# Nanobody mutations at a helix and loop surface of acylphosphatase

The surface this nanobody covers on bacterial acylphosphatase consists of the end of a helix, the loop that follows it, part of a second helix, a short piece of strand and a loop near the C-terminus. All structures and outcomes here come from computational prediction and assessment of the interface, with nothing measured.

Target sequence: MHCLKAVVKGKVQGVYFRDFTRTQAIRLGLCGYAQNLESGTDVEVIAEGDKDILLEFLKLLRSGPPHAEVQEVEVSWSSTNGNYGDFHIKY

Starting nanobody: EVQVVESGGGLVQPGGSLRLSCAASGFSPSDENIQMGWYRQAPGNQHERVAIISYPGRTNYPDSVKGRFTISRDNAKNTGYLQMNSLKSEDTAVYYCATYIEYPSGEVLKYWGQGTQVTVSS

In silico complex, binder last:
Amino acid sequence: MHCLKAVVKGKVQGVYFRDFTRTQAIRLGLCGYAQNLESGTDVEVIAEGDKDILLEFLKLLRSGPPHAEVQEVEVSWSSTNGNYGDFHIKY
Amino acid sequence: EVQVVESGGGLVQPGGSLRLSCAASGFSPSDENIQMGWYRQAPGNQHERVAIISYPGRTNYPDSVKGRFTISRDNAKNTGYLQMNSLKSEDTAVYYCATYIEYPSGEVLKYWGQGTQVTVSS
Repeated sequence: MHCLKAVVKGKVQGVYFRDFTRTQAIRLGLCGYAQNLESGTDVEVIAEGDKDILLEFLKLLRSGPPHAEVQEVEVSWSSTNGNYGDFHIKY
Repeated sequence: EVQVVESGGGLVQPGGSLRLSCAASGFSPSDENIQMGWYRQAPGNQHERVAIISYPGRTNYPDSVKGRFTISRDNAKNTGYLQMNSLKSEDTAVYYCATYIEYPSGEVLKYWGQGTQVTVSS
């Protein structure tokens, strides 16, 4: 099982980005979280699942919801035994 | 109101099999059932994810059940199934179905069933 860590940069706080991310992850059967970072602009996304599904998810993160402006997505990959049972918004 | 009802639990010997069912109802045609999942809780433990199936049928399993359990779904009936094979005493728990419904507003809500007991004992 793979883990995707994405730091999504741009206008992505206060535009329902975490809600969008959660809905897409649930639709794809991925587990993890989305969290607003203290920067005030960026969102951290952790997702666990199959690599091909995570690559589809990453495409969705790069697009974002209608009012978001995604400028950059910093991506890190790792292996995992599954640390998350669902996908949630972390506050 | 949305209802989620599990069935198919019971007592089984080690090495045996059970098939759990999860029926979801009480949402309109404009609402979407975007994921069904099975979770379990043994006494003294937290809920453990057992299987998730998303639309259009992508699945996710922890290593503890991979190869033994199979989640499936009949979209026409809004019913999910968990086929549990090669059961072990460690699989003894209350099994809960959860369903995520996406409403036209974009809101996604999770609904739980009441649970069904699975006991694996010789």

Numbering is sequential along each chain, without an antibody scheme. Target residues are labelled as such, and all others belong to the nanobody. Each trial is made from and compared with the baseline, meaning the best design so far.

## Trial 1: S54Q

S54 in CDR2 hydrogen bonds to the backbone of target R27 and touches target L28. With glutamine here, the nanobody is predicted to bind far worse. Q54 bonds to the target L28 backbone instead, while framework residues Y39 and R49 lose contacts with target G85. The longer side chain probably disturbs how the framework sits.

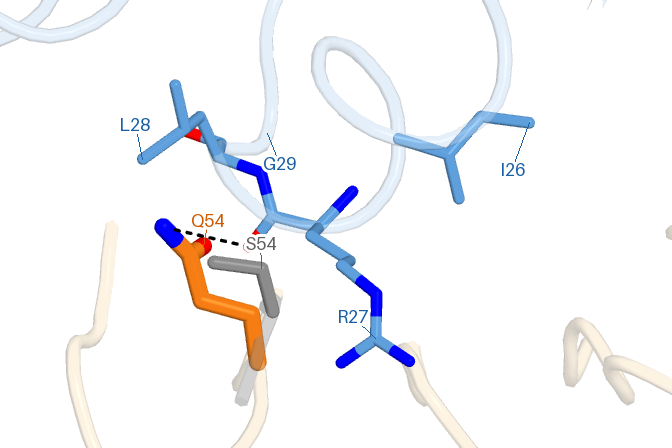
S54Q beside target I26, R27, L28 and G29, with the old side chain gray, the new one orange and target residues blue. Dashes in these pictures mark polar contacts in a single prediction; the description keeps to bonds found in a majority of the models.

## Trial 2: N33V/Y61V

N33 in CDR1 has no stable target contact, and Y61 in CDR2 only grazes target M1. The pair ranks higher and becomes the baseline. Neither valine adds an interaction, so the contacts don't explain the gain, and neither mutation can be credited alone.

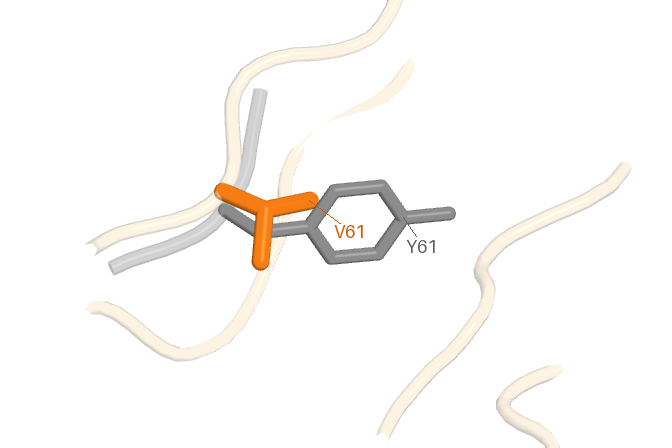
Y61V, with no target residue close enough to be drawn.

## Trial 3: E32M/I52V

E32 in CDR1 pairs with target R27 in the starting design but has no steady partner in this baseline. I52 in CDR2 rests against target G29. Predicted binding is greatly reduced. M32 finds no partner either, and V52 hardly reaches target G29. Shortening a residue that covers exposed glycine backbone may be costly, as may removing the charge at 32.

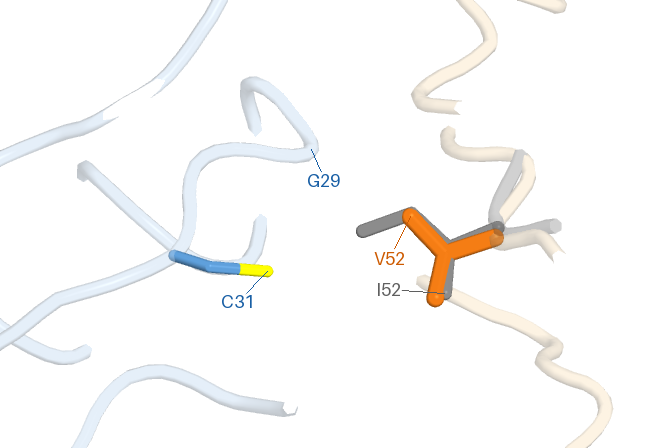
I52V near target G29 and C31.

## Trial 4: S54T

Threonine adds a methyl group to S54, which bonds to the target R27 backbone and touches target L28. This variant is predicted to bind better and is carried forward. T54 lies against both residues without the hydrogen bond, suggesting that a compact fit at the helix end matters more than that bond.

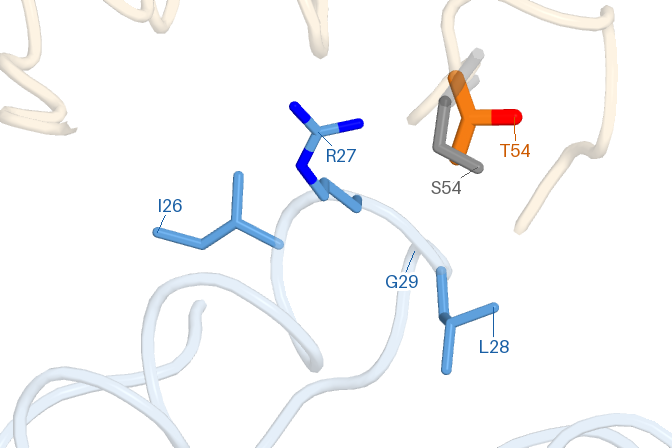
S54T beside target I26, R27, L28 and G29.

## Trial 5: I34M/I52L

I34 in CDR1 sits against target I26 and R27, while I52 covers target G29. The double mutant ranks lower. M34 and L52 keep the same partners, so the contacts offer no explanation, though side-chain shape may matter at either site.

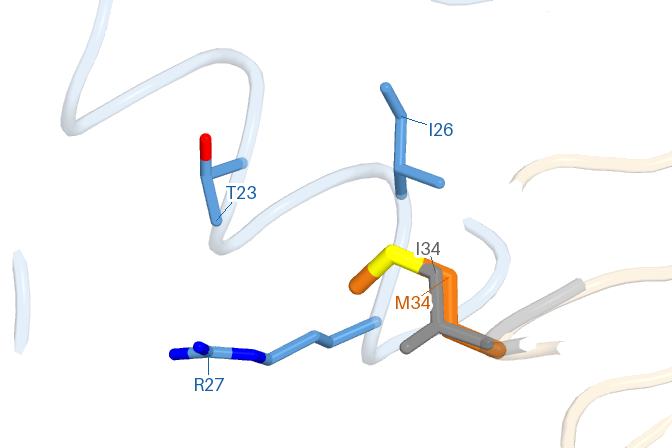
I34M near target T23, I26 and R27.

## Trial 6: Q35L

Q35 in CDR1 touches target I26 and hydrogen bonds to its backbone. Leucine reduces predicted binding. It preserves the touch but cannot make the bond, and the link from N60 to target G29 and the salt bridge from R58 to target E56 also disappear. Helix ends expose backbone carbonyls, which is probably why an amide suits this spot.

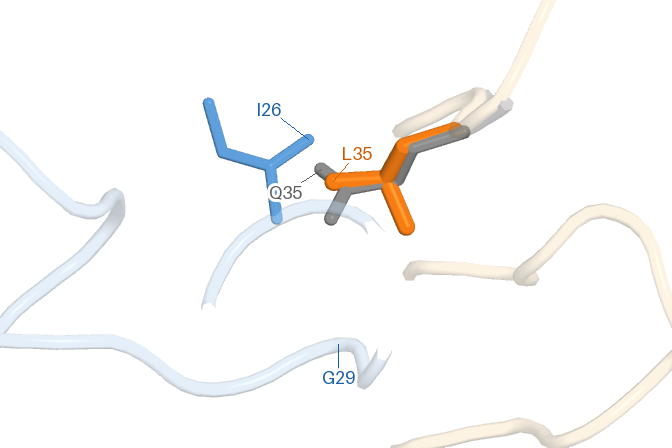
Q35L near target I26 and G29.

## Trial 7: T54L/Y100A

T54 contacts target R27 and L28, and Y100 in CDR3 leans on target I26. The result ranks far lower. The nanobody shifts, placing L54 against target L28 and G29, with A100 almost out of reach of target I26. Y39 and N60 lose their backbone hydrogen bonds. Extra bulk at 54 and a gap at 100 could both contribute.

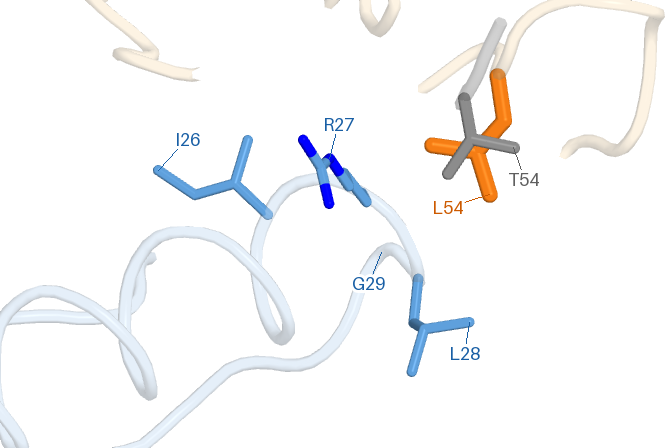
T54L beside target I26, R27, L28 and G29.

## Trial 8: T54D/G106Q

T54 lies against target R27 and L28, while G106 in CDR3 just brushes target T23. Predicted binding drops sharply. The complex cannot be modelled reliably, so there are no new contacts to interpret. A carboxylate near backbone carbonyls could be unfavorable, or CDR3 may need the flexibility of glycine.

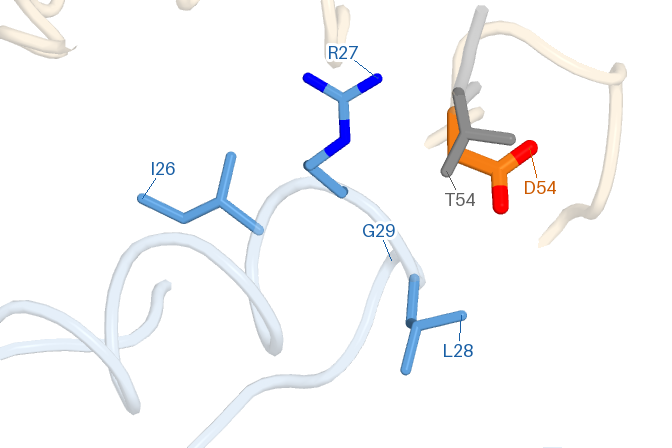
T54D with target I26, R27, L28 and G29.

## Trial 9: I34L/R58Y

I34 touches target I26 and R27. R58 in CDR2 lies along target I53 and forms a salt bridge with target E56. Predicted binding is essentially unchanged, and the baseline stays. L34 keeps the same partners, Y58 meets target L28 and I53, and N60 gains a bond to the target E48 backbone. These additions may offset the lost salt bridge.

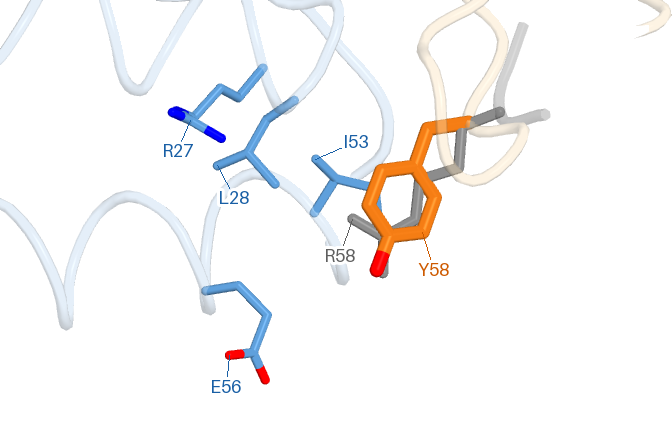
R58Y near target R27, L28, I53 and E56.

## Trial 10: T54N/N60I

T54 rests on target R27 and L28, and N60 in CDR2 hydrogen bonds to the target G29 backbone. This combination is predicted to bind far worse. N54 bonds to the target R27 backbone but leaves target L28, while I60 trades its bond for nonpolar contact with target G29 and I53. Y39 also lets go of target G85, so either mutation may unseat the framework.

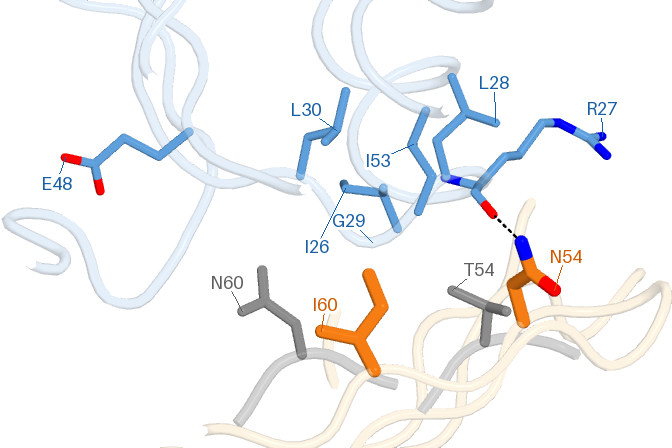
T54N/N60I among target I26 to L30, E48 and I53.

## Trial 11: I34D/N60Q

I34 covers target I26 and R27, and N60 bonds to the target G29 backbone. The variant ranks far lower. Q60 retains the bond, but D34 touches only target R27, and Q35, Y39 and R49 all lose some packing. A charge beside hydrophobic target I26 is a plausible cause, although the longer amide at 60 may share the blame.

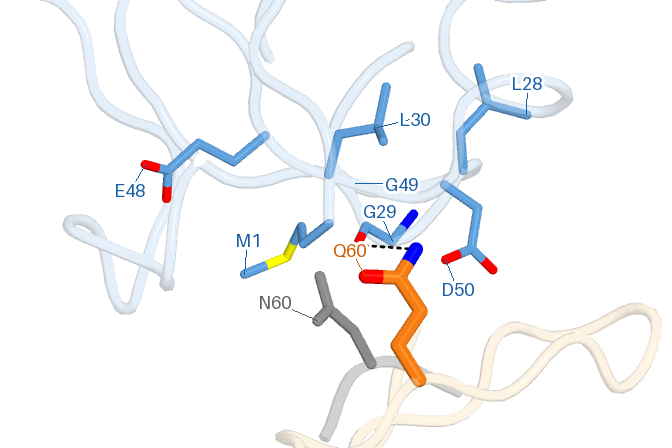
N60Q near target M1, L28 to L30 and E48 to D50.

## Trial 12: Y100N

Y100 lies against target I26. Replacing it with asparagine reduces predicted binding. N100 still reaches that residue, and E32 regains its salt bridge with target R27. A small polar amide probably covers the target's isoleucine less well than an aromatic ring does.

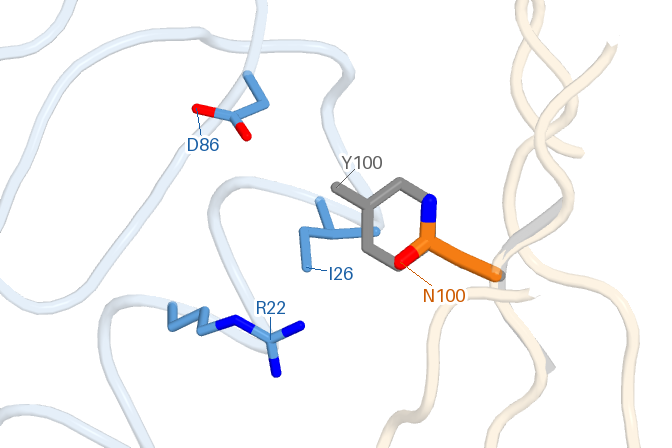
Y100N near target R22, I26 and D86.

## Trial 13: T54Q

Glutamine now replaces the threonine that contacts target R27 and L28. The design is predicted to bind much worse. Q54 bonds to the target L28 backbone, but N60 loses its bond to target G29 and Y39 its packing against target G85. As in trial 1, a long side chain here seems to cost contacts elsewhere.

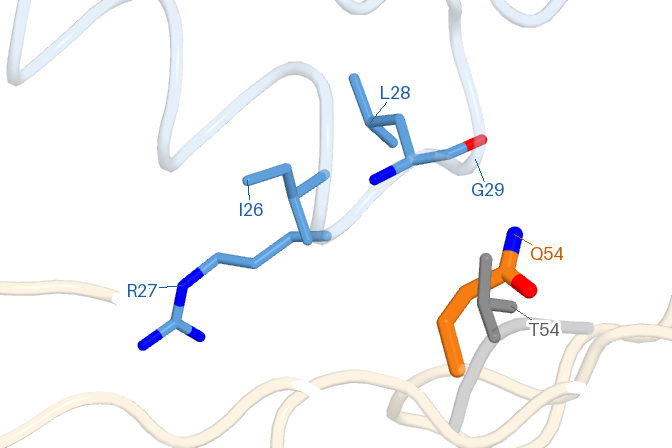
T54Q beside target I26, R27, L28 and G29.

## Trial 14: N60Y/E102G

N60 bonds to the target G29 backbone, and E102 in CDR3 forms a salt bridge with target R27. Together the mutations rank far lower. Both interactions vanish, with Y60 touching target M1 and G102 lacking a stable partner. E32 pairs with target R27, apparently without making up for the losses.

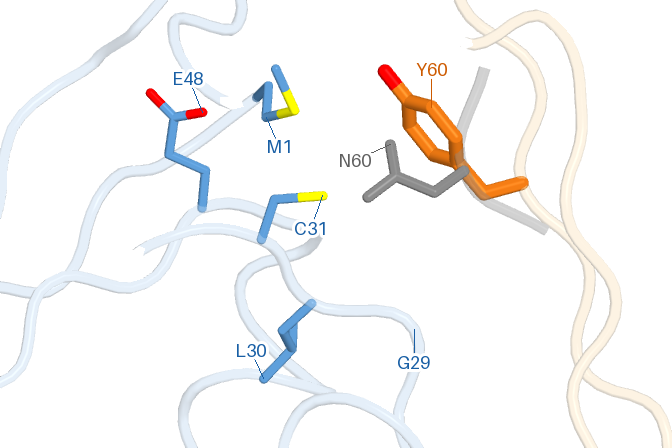
N60Y near target M1, G29, L30, C31 and E48.

## Trial 15: I34P/R58Y

I34 contacts target I26 and R27, while R58 contacts target I53 and E56. Predicted binding improves, and both mutations join the baseline. P34 keeps the same partners, Y58 rests on target I53 without the salt bridge, and V108 gains packing against target I26 as Q35 loses it. Trial 9 differs only in having leucine at 34, so proline is favored in this setting, perhaps because it stiffens CDR1 in a suitable shape.

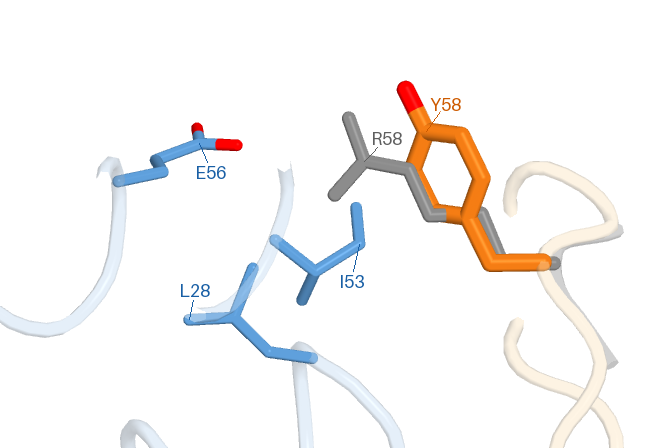
R58Y near target L28, I53 and E56.

## Trial 16: N60W

In this baseline, N60 hydrogen bonds to the backbones of target G29 and E48. Tryptophan greatly reduces predicted binding. W60 gives up those bonds to touch target M1, and Y39 loses packing against target G85. The site appears to need a small polar group that can reach the main chain.

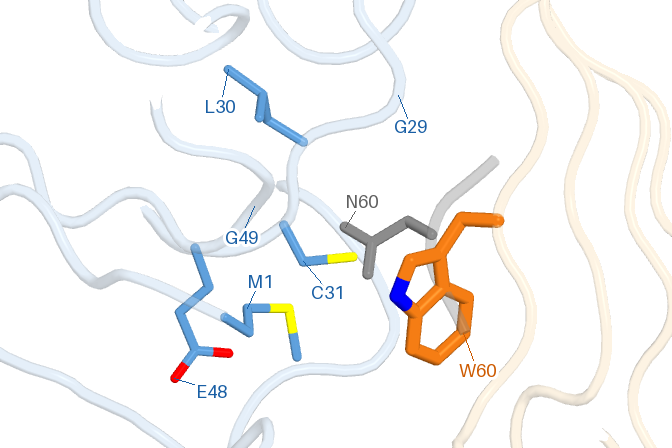
N60W near target M1, G29 to C31, E48 and G49.

## Trial 17: Q35Y/V108Y

Q35 bonds to the target I26 backbone. V108 in CDR3 touches target T23 and I26 and makes a backbone hydrogen bond to target R22. The double mutant ranks far lower. Both tyrosines contact target I26, and Y108 also touches target T23 and bonds to target R27, but the original bonds are gone and P34 loses its contacts. The rings may crowd CDR1 off the helix.

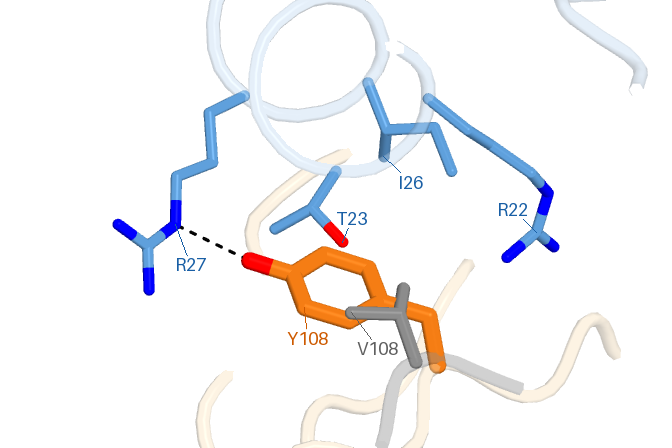
V108Y beside target R22, T23, I26 and R27.

## Trial 18: I52S/Y58L

I52 covers target G29, and Y58 rests on target I53. This pair is predicted to bind worse. L58 keeps its partner, but S52 has no lasting contact, and R49 loses its hold on target C31, Y84 and G85. Lost bulk at 52 would fit trial 3, though neither trial isolates it.

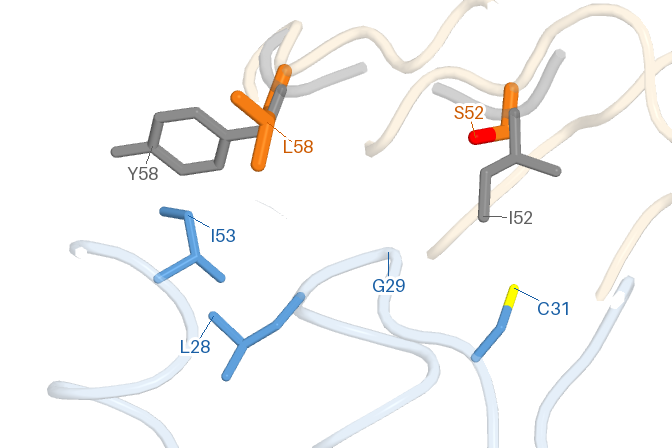
I52S/Y58L near target L28, G29, C31 and I53.

## Trial 19: P34Q

P34 sits against target I26 and R27. With glutamine, the design ranks lower. Q34 touches only target R27, while I52 slips off target G29 and V108 off target T23. A flexible polar residue probably gives up both nonpolar contact and loop rigidity.

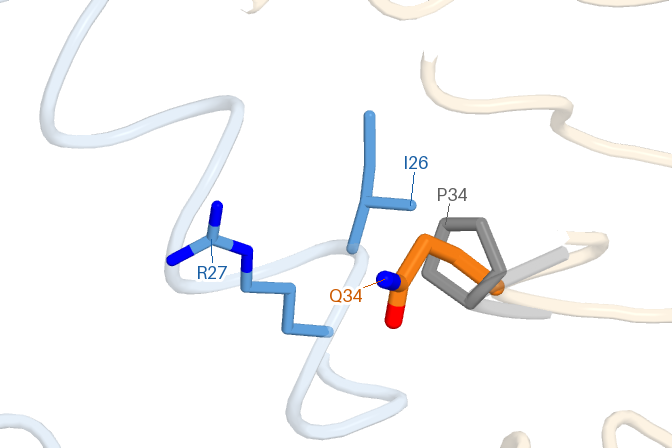
P34Q beside target I26 and R27.

## The best design: N33V/I34P/S54T/R58Y/Y61V

The baseline from trial 15 ranks highest overall. It is predicted to bind far better than the start, and its interface is modelled with confidence.

Final nanobody: EVQVVESGGGLVQPGGSLRLSCAASGFSPSDEVPQMGWYRQAPGNQHERVAIITYPGYTNVPDSVKGRFTISRDNAKNTGYLQMNSLKSEDTAVYYCATYIEYPSGEVLKYWGQGTQVTVSS

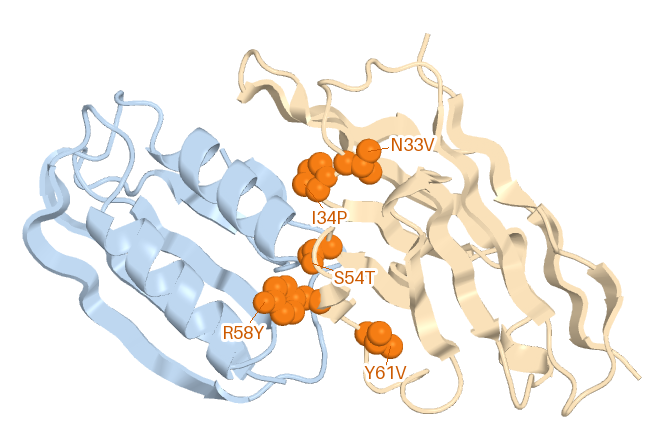
The final complex, with the target pale blue, the nanobody pale orange and side chains that differ from the start as orange spheres.

## What this target wants from a binder

The predictions favor a close fit around target I26 to G29, supported by hydrogen bonds to exposed backbone. That means amides at Q35 and N60, and a compact residue at 54, where threonine ranks above serine. They also favor nonpolar cover for target I26, from proline at 34 and an aromatic ring at 100. Isoleucine at 52 looks preferable over target G29, although that evidence comes only from paired mutations.

Around this core, the best model uses Y39 and R49 to hold the loop at target G85, Y58 to touch target I53, and V108 to engage target R22, T23 and I26. E102 and K110 supply charges complementary to target R27 and D86. None of these positions is tested alone.

The predictions disfavor larger residues at 54, bulky rings at 60 and polar residues at 34. Be wary of any mutation that gains a local hydrogen bond while loosening contacts elsewhere on the interface.